Interviewer: The target is a HigA-family addiction module antidote protein from Gammaproteobacteria. Its sequence is: MNRMHNPPHPGELIKETMETLNLSARALAKALDVAPSTVQRLISGKSDISPEMAIRLSIVIGSSEQVWMGMQDAYDLWQARQSIDVSKLRKLDFA

The starting binder is an antibody Fv: VH: QITLKESGPTLVKPTQTLTLTCTFSGFSLDTFLTFVSWIRQPPGKALEWLALIPNTGSNENNPSLKSRLTVTKDTSKNQVVLTMTNMDPVDTATYYCARESIRGGLDYWGQGTLVTVSS VL: DIQMTQSPSSLSTSVGDRVTITCRASQGINKYLAWYQQKPGKAPKLLIYEASKLQSGVASRFSGSGSGTDFTFTISSLQPEDVATYFCQQDVDDPLTFGQGTKLEIK

Where do they meet?

Designer: On a helical patch with positively charged R26 and K30, small A27 and A31, and polar Q40, beside the loop from N22 to S24. Target residues have no prefix, while H: and L: mark the binder's heavy and light chains, each numbered sequentially. All structures here are computed models, and all outcomes are predictions rather than measurements.

Interviewer: Each mutant is compared with the best design so far. What does H:R103G/H:G104V do?

Designer: Predicted affinity is about unchanged, so the starting design stays. In CDR-H3, H:R103's contact with N22 and H:I102's hydrogen bonds to S24 disappear. New contacts may compensate: H:I102 meets A27 and K30, and L:K31 hydrogen-bonds to N22.

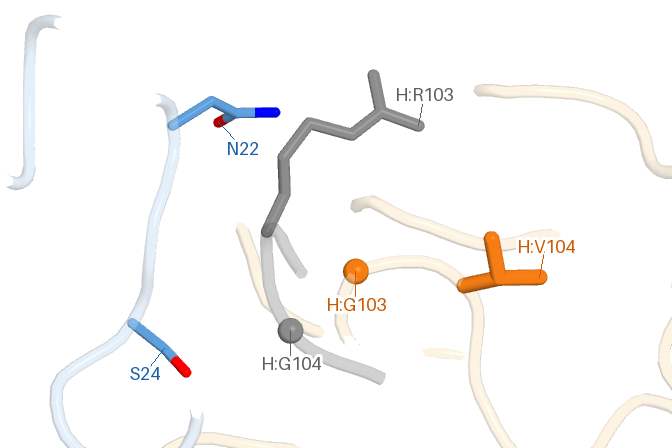
H:R103G/H:G104V near N22 and S24, with old side chains gray, new ones orange and target residues blue. In every panel, a dashed line is a polar contact in that particular model; some don't hold up in repeat predictions, and the text doesn't count them.

Interviewer: And H:G104D/L:K53G?

Designer: Predicted affinity decreases sharply. The original residues only graze S24 and N22, respectively, and the mutant cannot be placed reliably. Aspartate may crowd a spot suited to glycine, but either mutation could be responsible.

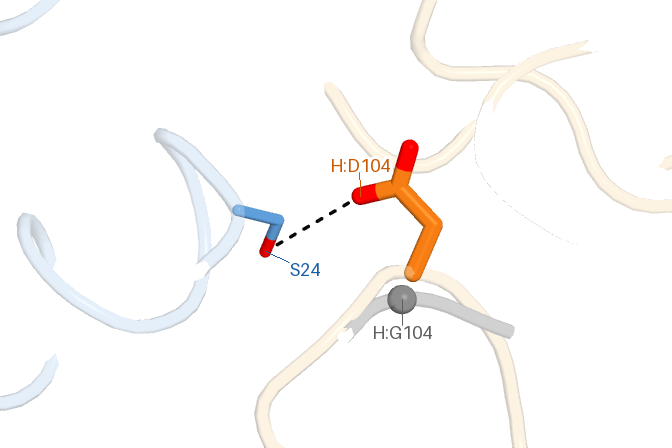
H:G104D beside S24.

Interviewer: What about H:F32N/H:L33V in CDR-H1?

Designer: A large predicted loss, with no dependable complex. H:L33 originally rests against A31, which H:F32 brushes. A polar residue and a shorter one may cover that methyl group poorly.

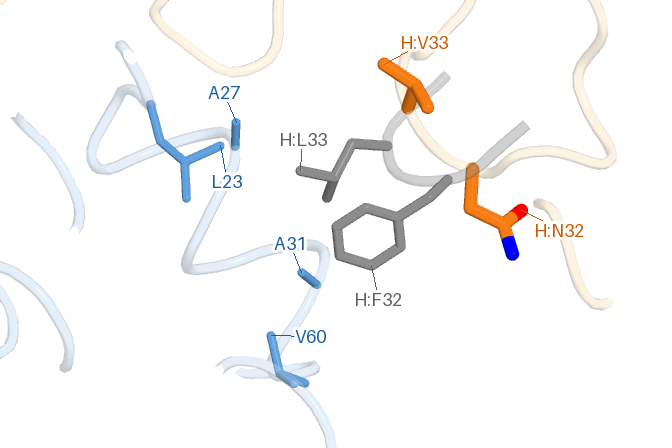
H:F32N/H:L33V overlaid on the earlier pose, with L23, A27, A31 and V60.

Interviewer: And H:F32N/L:L96W?

Designer: This is expected to reduce affinity greatly, and its placement is uncertain. L:L96 lies against R26, where tryptophan may be too bulky, though H:F32N near A31 could also be to blame.

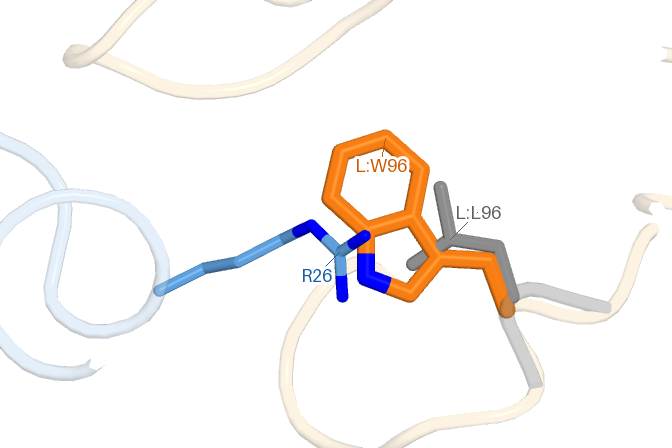
L:L96W overlaid on the earlier pose, with R26.

Interviewer: How does L:V92A/L:D94L fare in CDR-L3?

Designer: Predicted affinity falls steeply, and no clear pose emerges. L:V92 only skims the target, but L:D94 forms salt bridges with R26 and K30. Leucine cannot pair with those charges, which is the likelier cause.

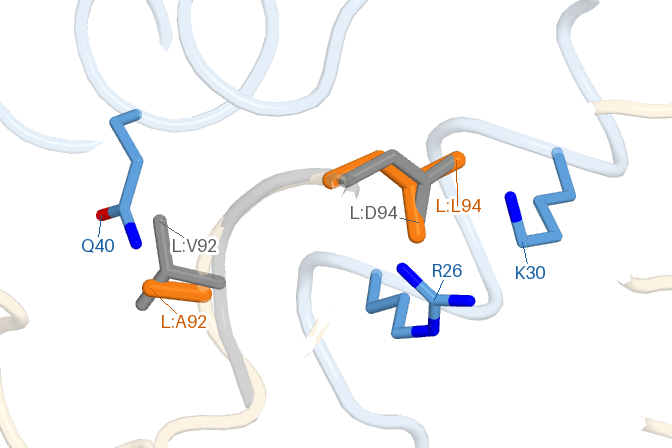
L:V92A/L:D94L overlaid on the earlier pose, with R26, K30 and Q40.

Interviewer: What about L:D91Y/L:D93F?

Designer: Another large predicted loss without a trustworthy pose. Both aspartates touch R26 lightly, so aromatic rings may remove useful negative charge or crowd the arginine.

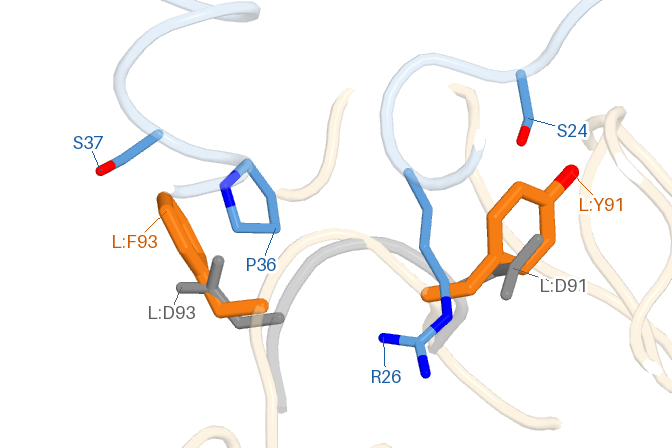
L:D91Y/L:D93F overlaid on the earlier pose, with S24, R26, P36 and S37.

Interviewer: And H:F32L/H:I102L?

Designer: Predicted affinity decreases. H:F32 brushes A31, while H:I102 sits against L23 and hydrogen-bonds to S24 through its backbone. Both positions stay hydrophobic, so shape may matter, but no reliable model shows how.

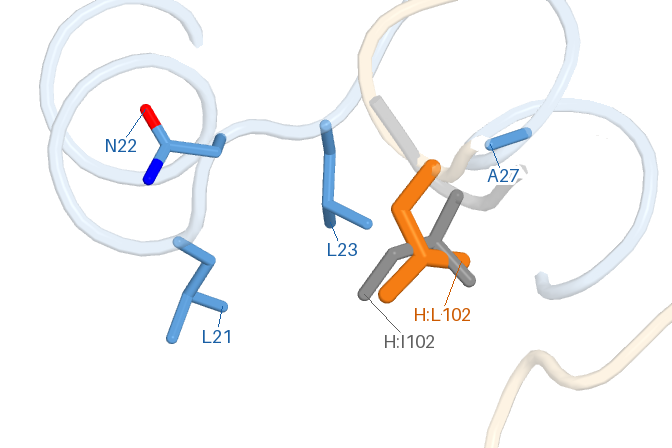
H:I102L with L21, N22, L23 and A27.

Interviewer: What does H:P54L/H:N55W do in CDR-H2?

Designer: Predicted affinity increases, and both mutations carry forward. Neither original residue contacts the target steadily. Now H:W55 lies against K30 and A31, H:L54 grazes K30, and H:F35 reaches A27. The broad ring plausibly covers alanine and lysine's hydrocarbon stem, though replacing proline may also help.

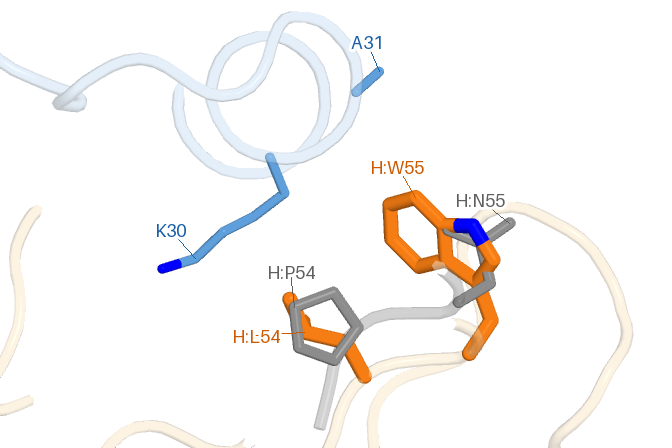
H:P54L/H:N55W beside K30 and A31.

Interviewer: And H:F32M/H:W55I/L:D94A?

Designer: A large predicted loss, with the binder's position unresolved. This removes the rings contacting A31 and K30 along with L:D94's salt bridges, and their effects cannot be separated.

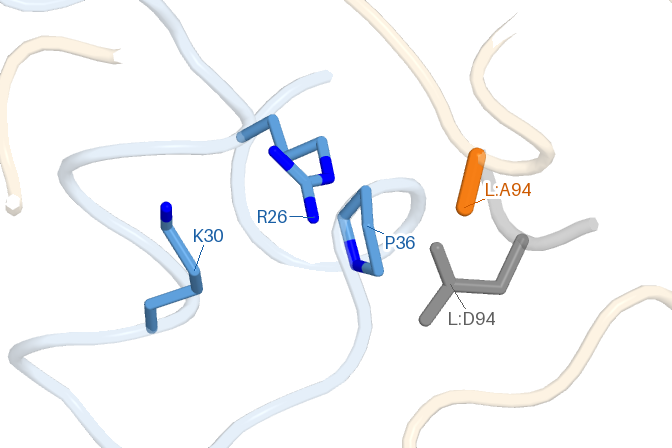
L:D94A with R26, K30 and P36.

Interviewer: How about H:L52M/H:I102L/L:Y32V?

Designer: It is expected to reduce affinity. H:M52 sits closer against R26 and K30, and H:L102 keeps isoleucine's contacts, while L:V32 gives up S24 and A25 and only grazes Q40. New polar contacts form elsewhere, so the contacts do not clearly explain the loss.

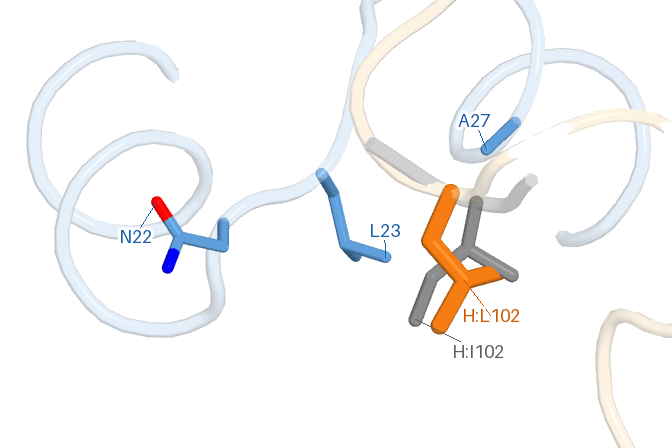
H:I102L with N22, L23 and A27.

Interviewer: And H:E100W/H:R103N?

Designer: Predicted affinity decreases greatly, leaving no convincing pose. H:E100 pairs with R26, and H:R103 leans on N22. Replacing a salt bridge with a bulky neutral ring is my main suspect.

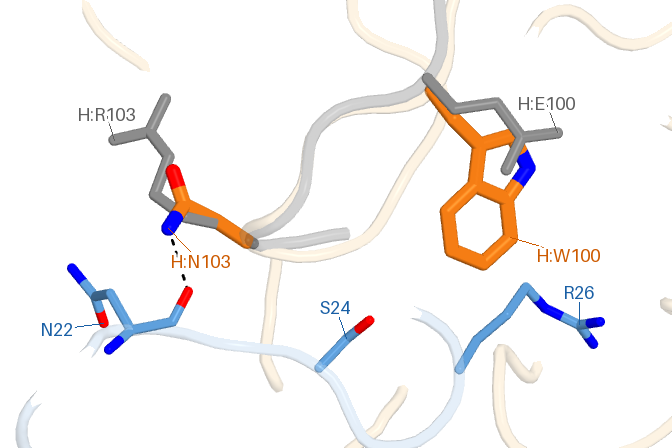
H:E100W/H:R103N with N22, S24 and R26.

Interviewer: What does L:Y32D/L:V92Y do?

Designer: It brings a predicted gain and becomes the best design so far. In CDR-L1, aspartate trades tyrosine's contacts with S24 and A25 for a hydrogen bond to Q40, and L:N30 adds another. L:Y92 rests against Q40, as valine does. The pair probably suits glutamine's polar amide better.

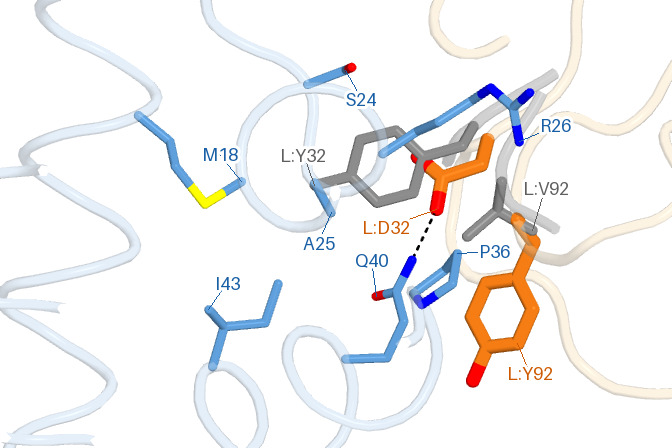
L:Y32D/L:V92Y with target residues including S24, A25 and Q40.

Interviewer: And H:E60S/L:Y92K?

Designer: Predicted affinity drops sharply. Serine loses the salt bridge to K30. Lysine leaves Q40 and brushes P36 and R26, whose like charge may repel it. L:D32's hydrogen bond also disappears.

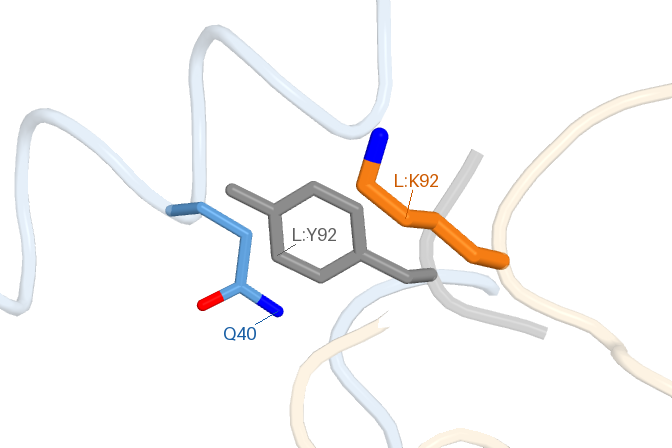
L:Y92K beside Q40.

Interviewer: What about H:S58K/L:D32E?

Designer: Predicted affinity holds about level, so neither is kept. H:K58 forms a salt bridge with D33 where serine has no steady contact, and L:E32 keeps the Q40 hydrogen bond while adding packing. The cost of stripping water from charged groups may offset these additions.

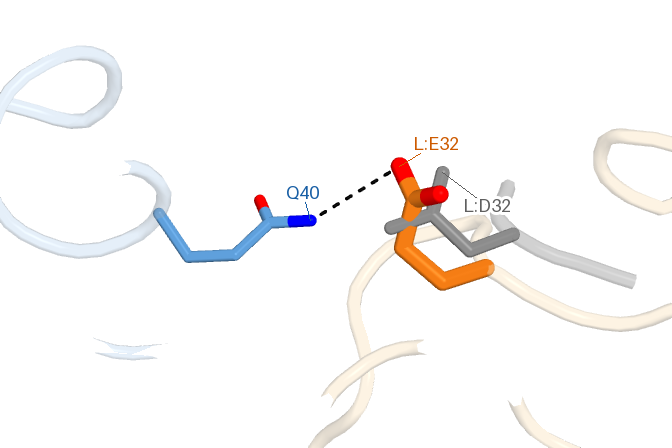
L:D32E beside Q40.

Interviewer: And H:F35I/H:R103Q/L:N30S?

Designer: This is expected to enhance affinity, and all three carry forward. H:I35 keeps contact with K30 but loses A27, H:Q103 still meets N22, and L:S30 loses the hydrogen bond to Q40. These contacts do not explain the gain.

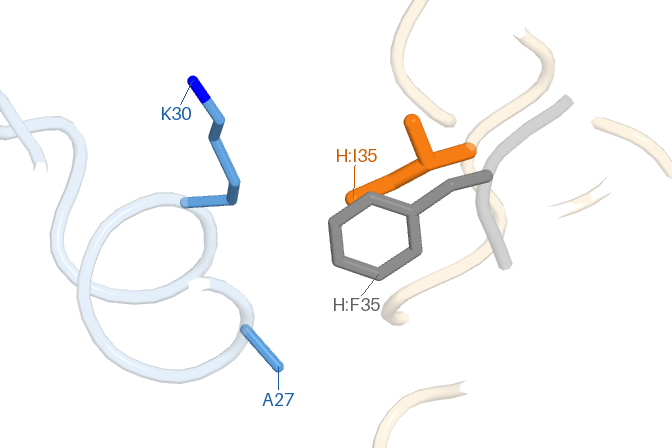
H:F35I with A27 and K30.

Interviewer: How does H:I35L/H:W55D fare?

Designer: Predicted affinity decreases. Leucine still meets K30, but aspartate loses tryptophan's contacts with K30 and A31, and H:F32 slips off A31. Nonpolar coverage seems more useful here than an acid near lysine.

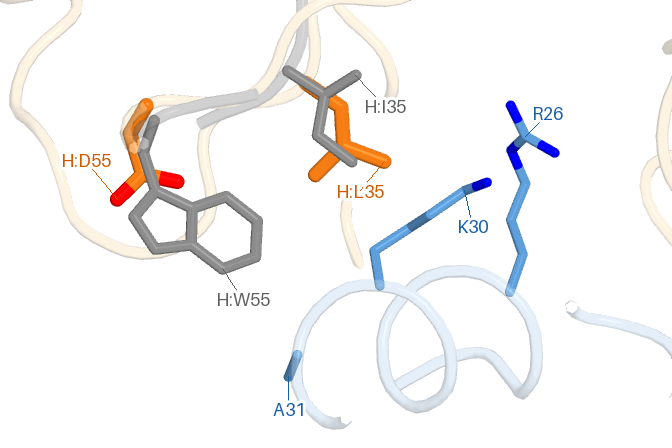
H:I35L/H:W55D with R26, K30 and A31.

Interviewer: And H:W55A/L:D32L?

Designer: A large predicted loss. Alanine no longer reaches K30 or A31, and leucine touches A25 and Q40 without aspartate's hydrogen bond. New contacts from L:S30 to Q40 and L:Y92 to S37 apparently cannot compensate.

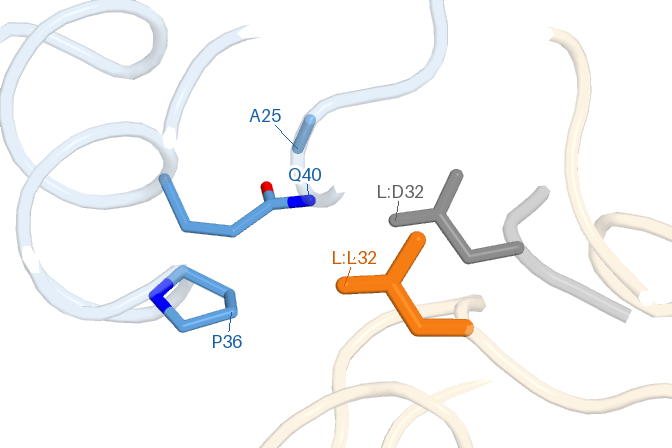
L:D32L with A25, P36 and Q40.

Interviewer: What about H:E100Y/H:G104N/L:D91E?

Designer: Predicted affinity decreases steeply, with no reliable arrangement. Tyrosine cannot make H:E100's salt bridge to R26, and the other mutations enlarge residues that skim S24 and R26. Lost charge and crowding are both plausible causes.

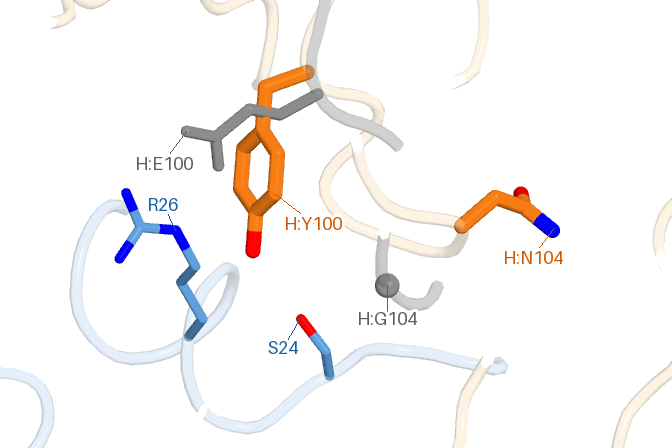
H:E100Y/H:G104N overlaid on the earlier pose, with S24 and R26.

Interviewer: Which design is best overall?

Designer: The one carrying H:F35I/H:P54L/H:N55W/H:R103Q/L:N30S/L:Y32D/L:V92Y. It shows a large predicted gain over the start, with moderate confidence in the modelled interface. Its sequence is: VH: QITLKESGPTLVKPTQTLTLTCTFSGFSLDTFLTIVSWIRQPPGKALEWLALILWTGSNENNPSLKSRLTVTKDTSKNQVVLTMTNMDPVDTATYYCARESIQGGLDYWGQGTLVTVSS VL: DIQMTQSPSSLSTSVGDRVTITCRASQGISKDLAWYQQKPGKAPKLLIYEASKLQSGVASRFSGSGSGTDFTFTISSLQPEDVATYFCQQDYDDPLTFGQGTKLEIK

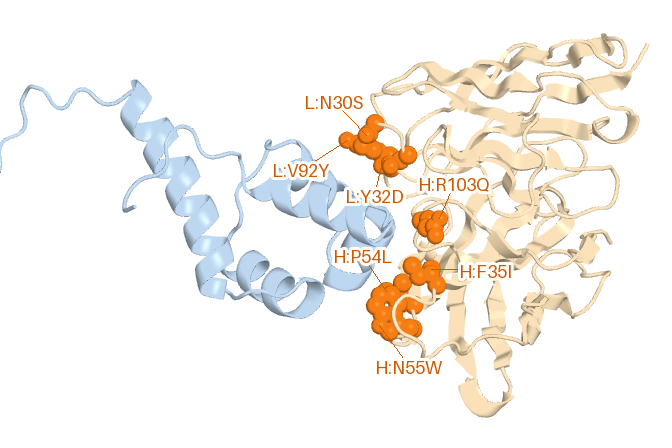
The final complex, with the target pale blue, the binder pale orange and changed side chains as orange spheres.

Interviewer: What does this target want from a binder?

Designer: The predictions favor acids around its positive charges: H:E100 for R26, H:E60 for K30 and L:D94 for both. They favor nonpolar cover over K30 and A31 from the large ring of H:W55, alongside H:F32, H:L33, H:I35 and H:L54, with L:L96 against R26. At the loop, H:I102 supplies hydrophobic contact with L23 and backbone hydrogen bonds to S24, while neutral H:Q103 meets N22. Q40 appears to suit a hydrogen-bond acceptor such as L:D32, with L:Y92's ring alongside.

Because the mutations come in groups, these individual roles are inferences. Still, the predictions argue against removing the salt-bridging acids, shrinking H:W55, or putting aromatic bulk in place of H:E100, L:D91 or L:L96 around R26.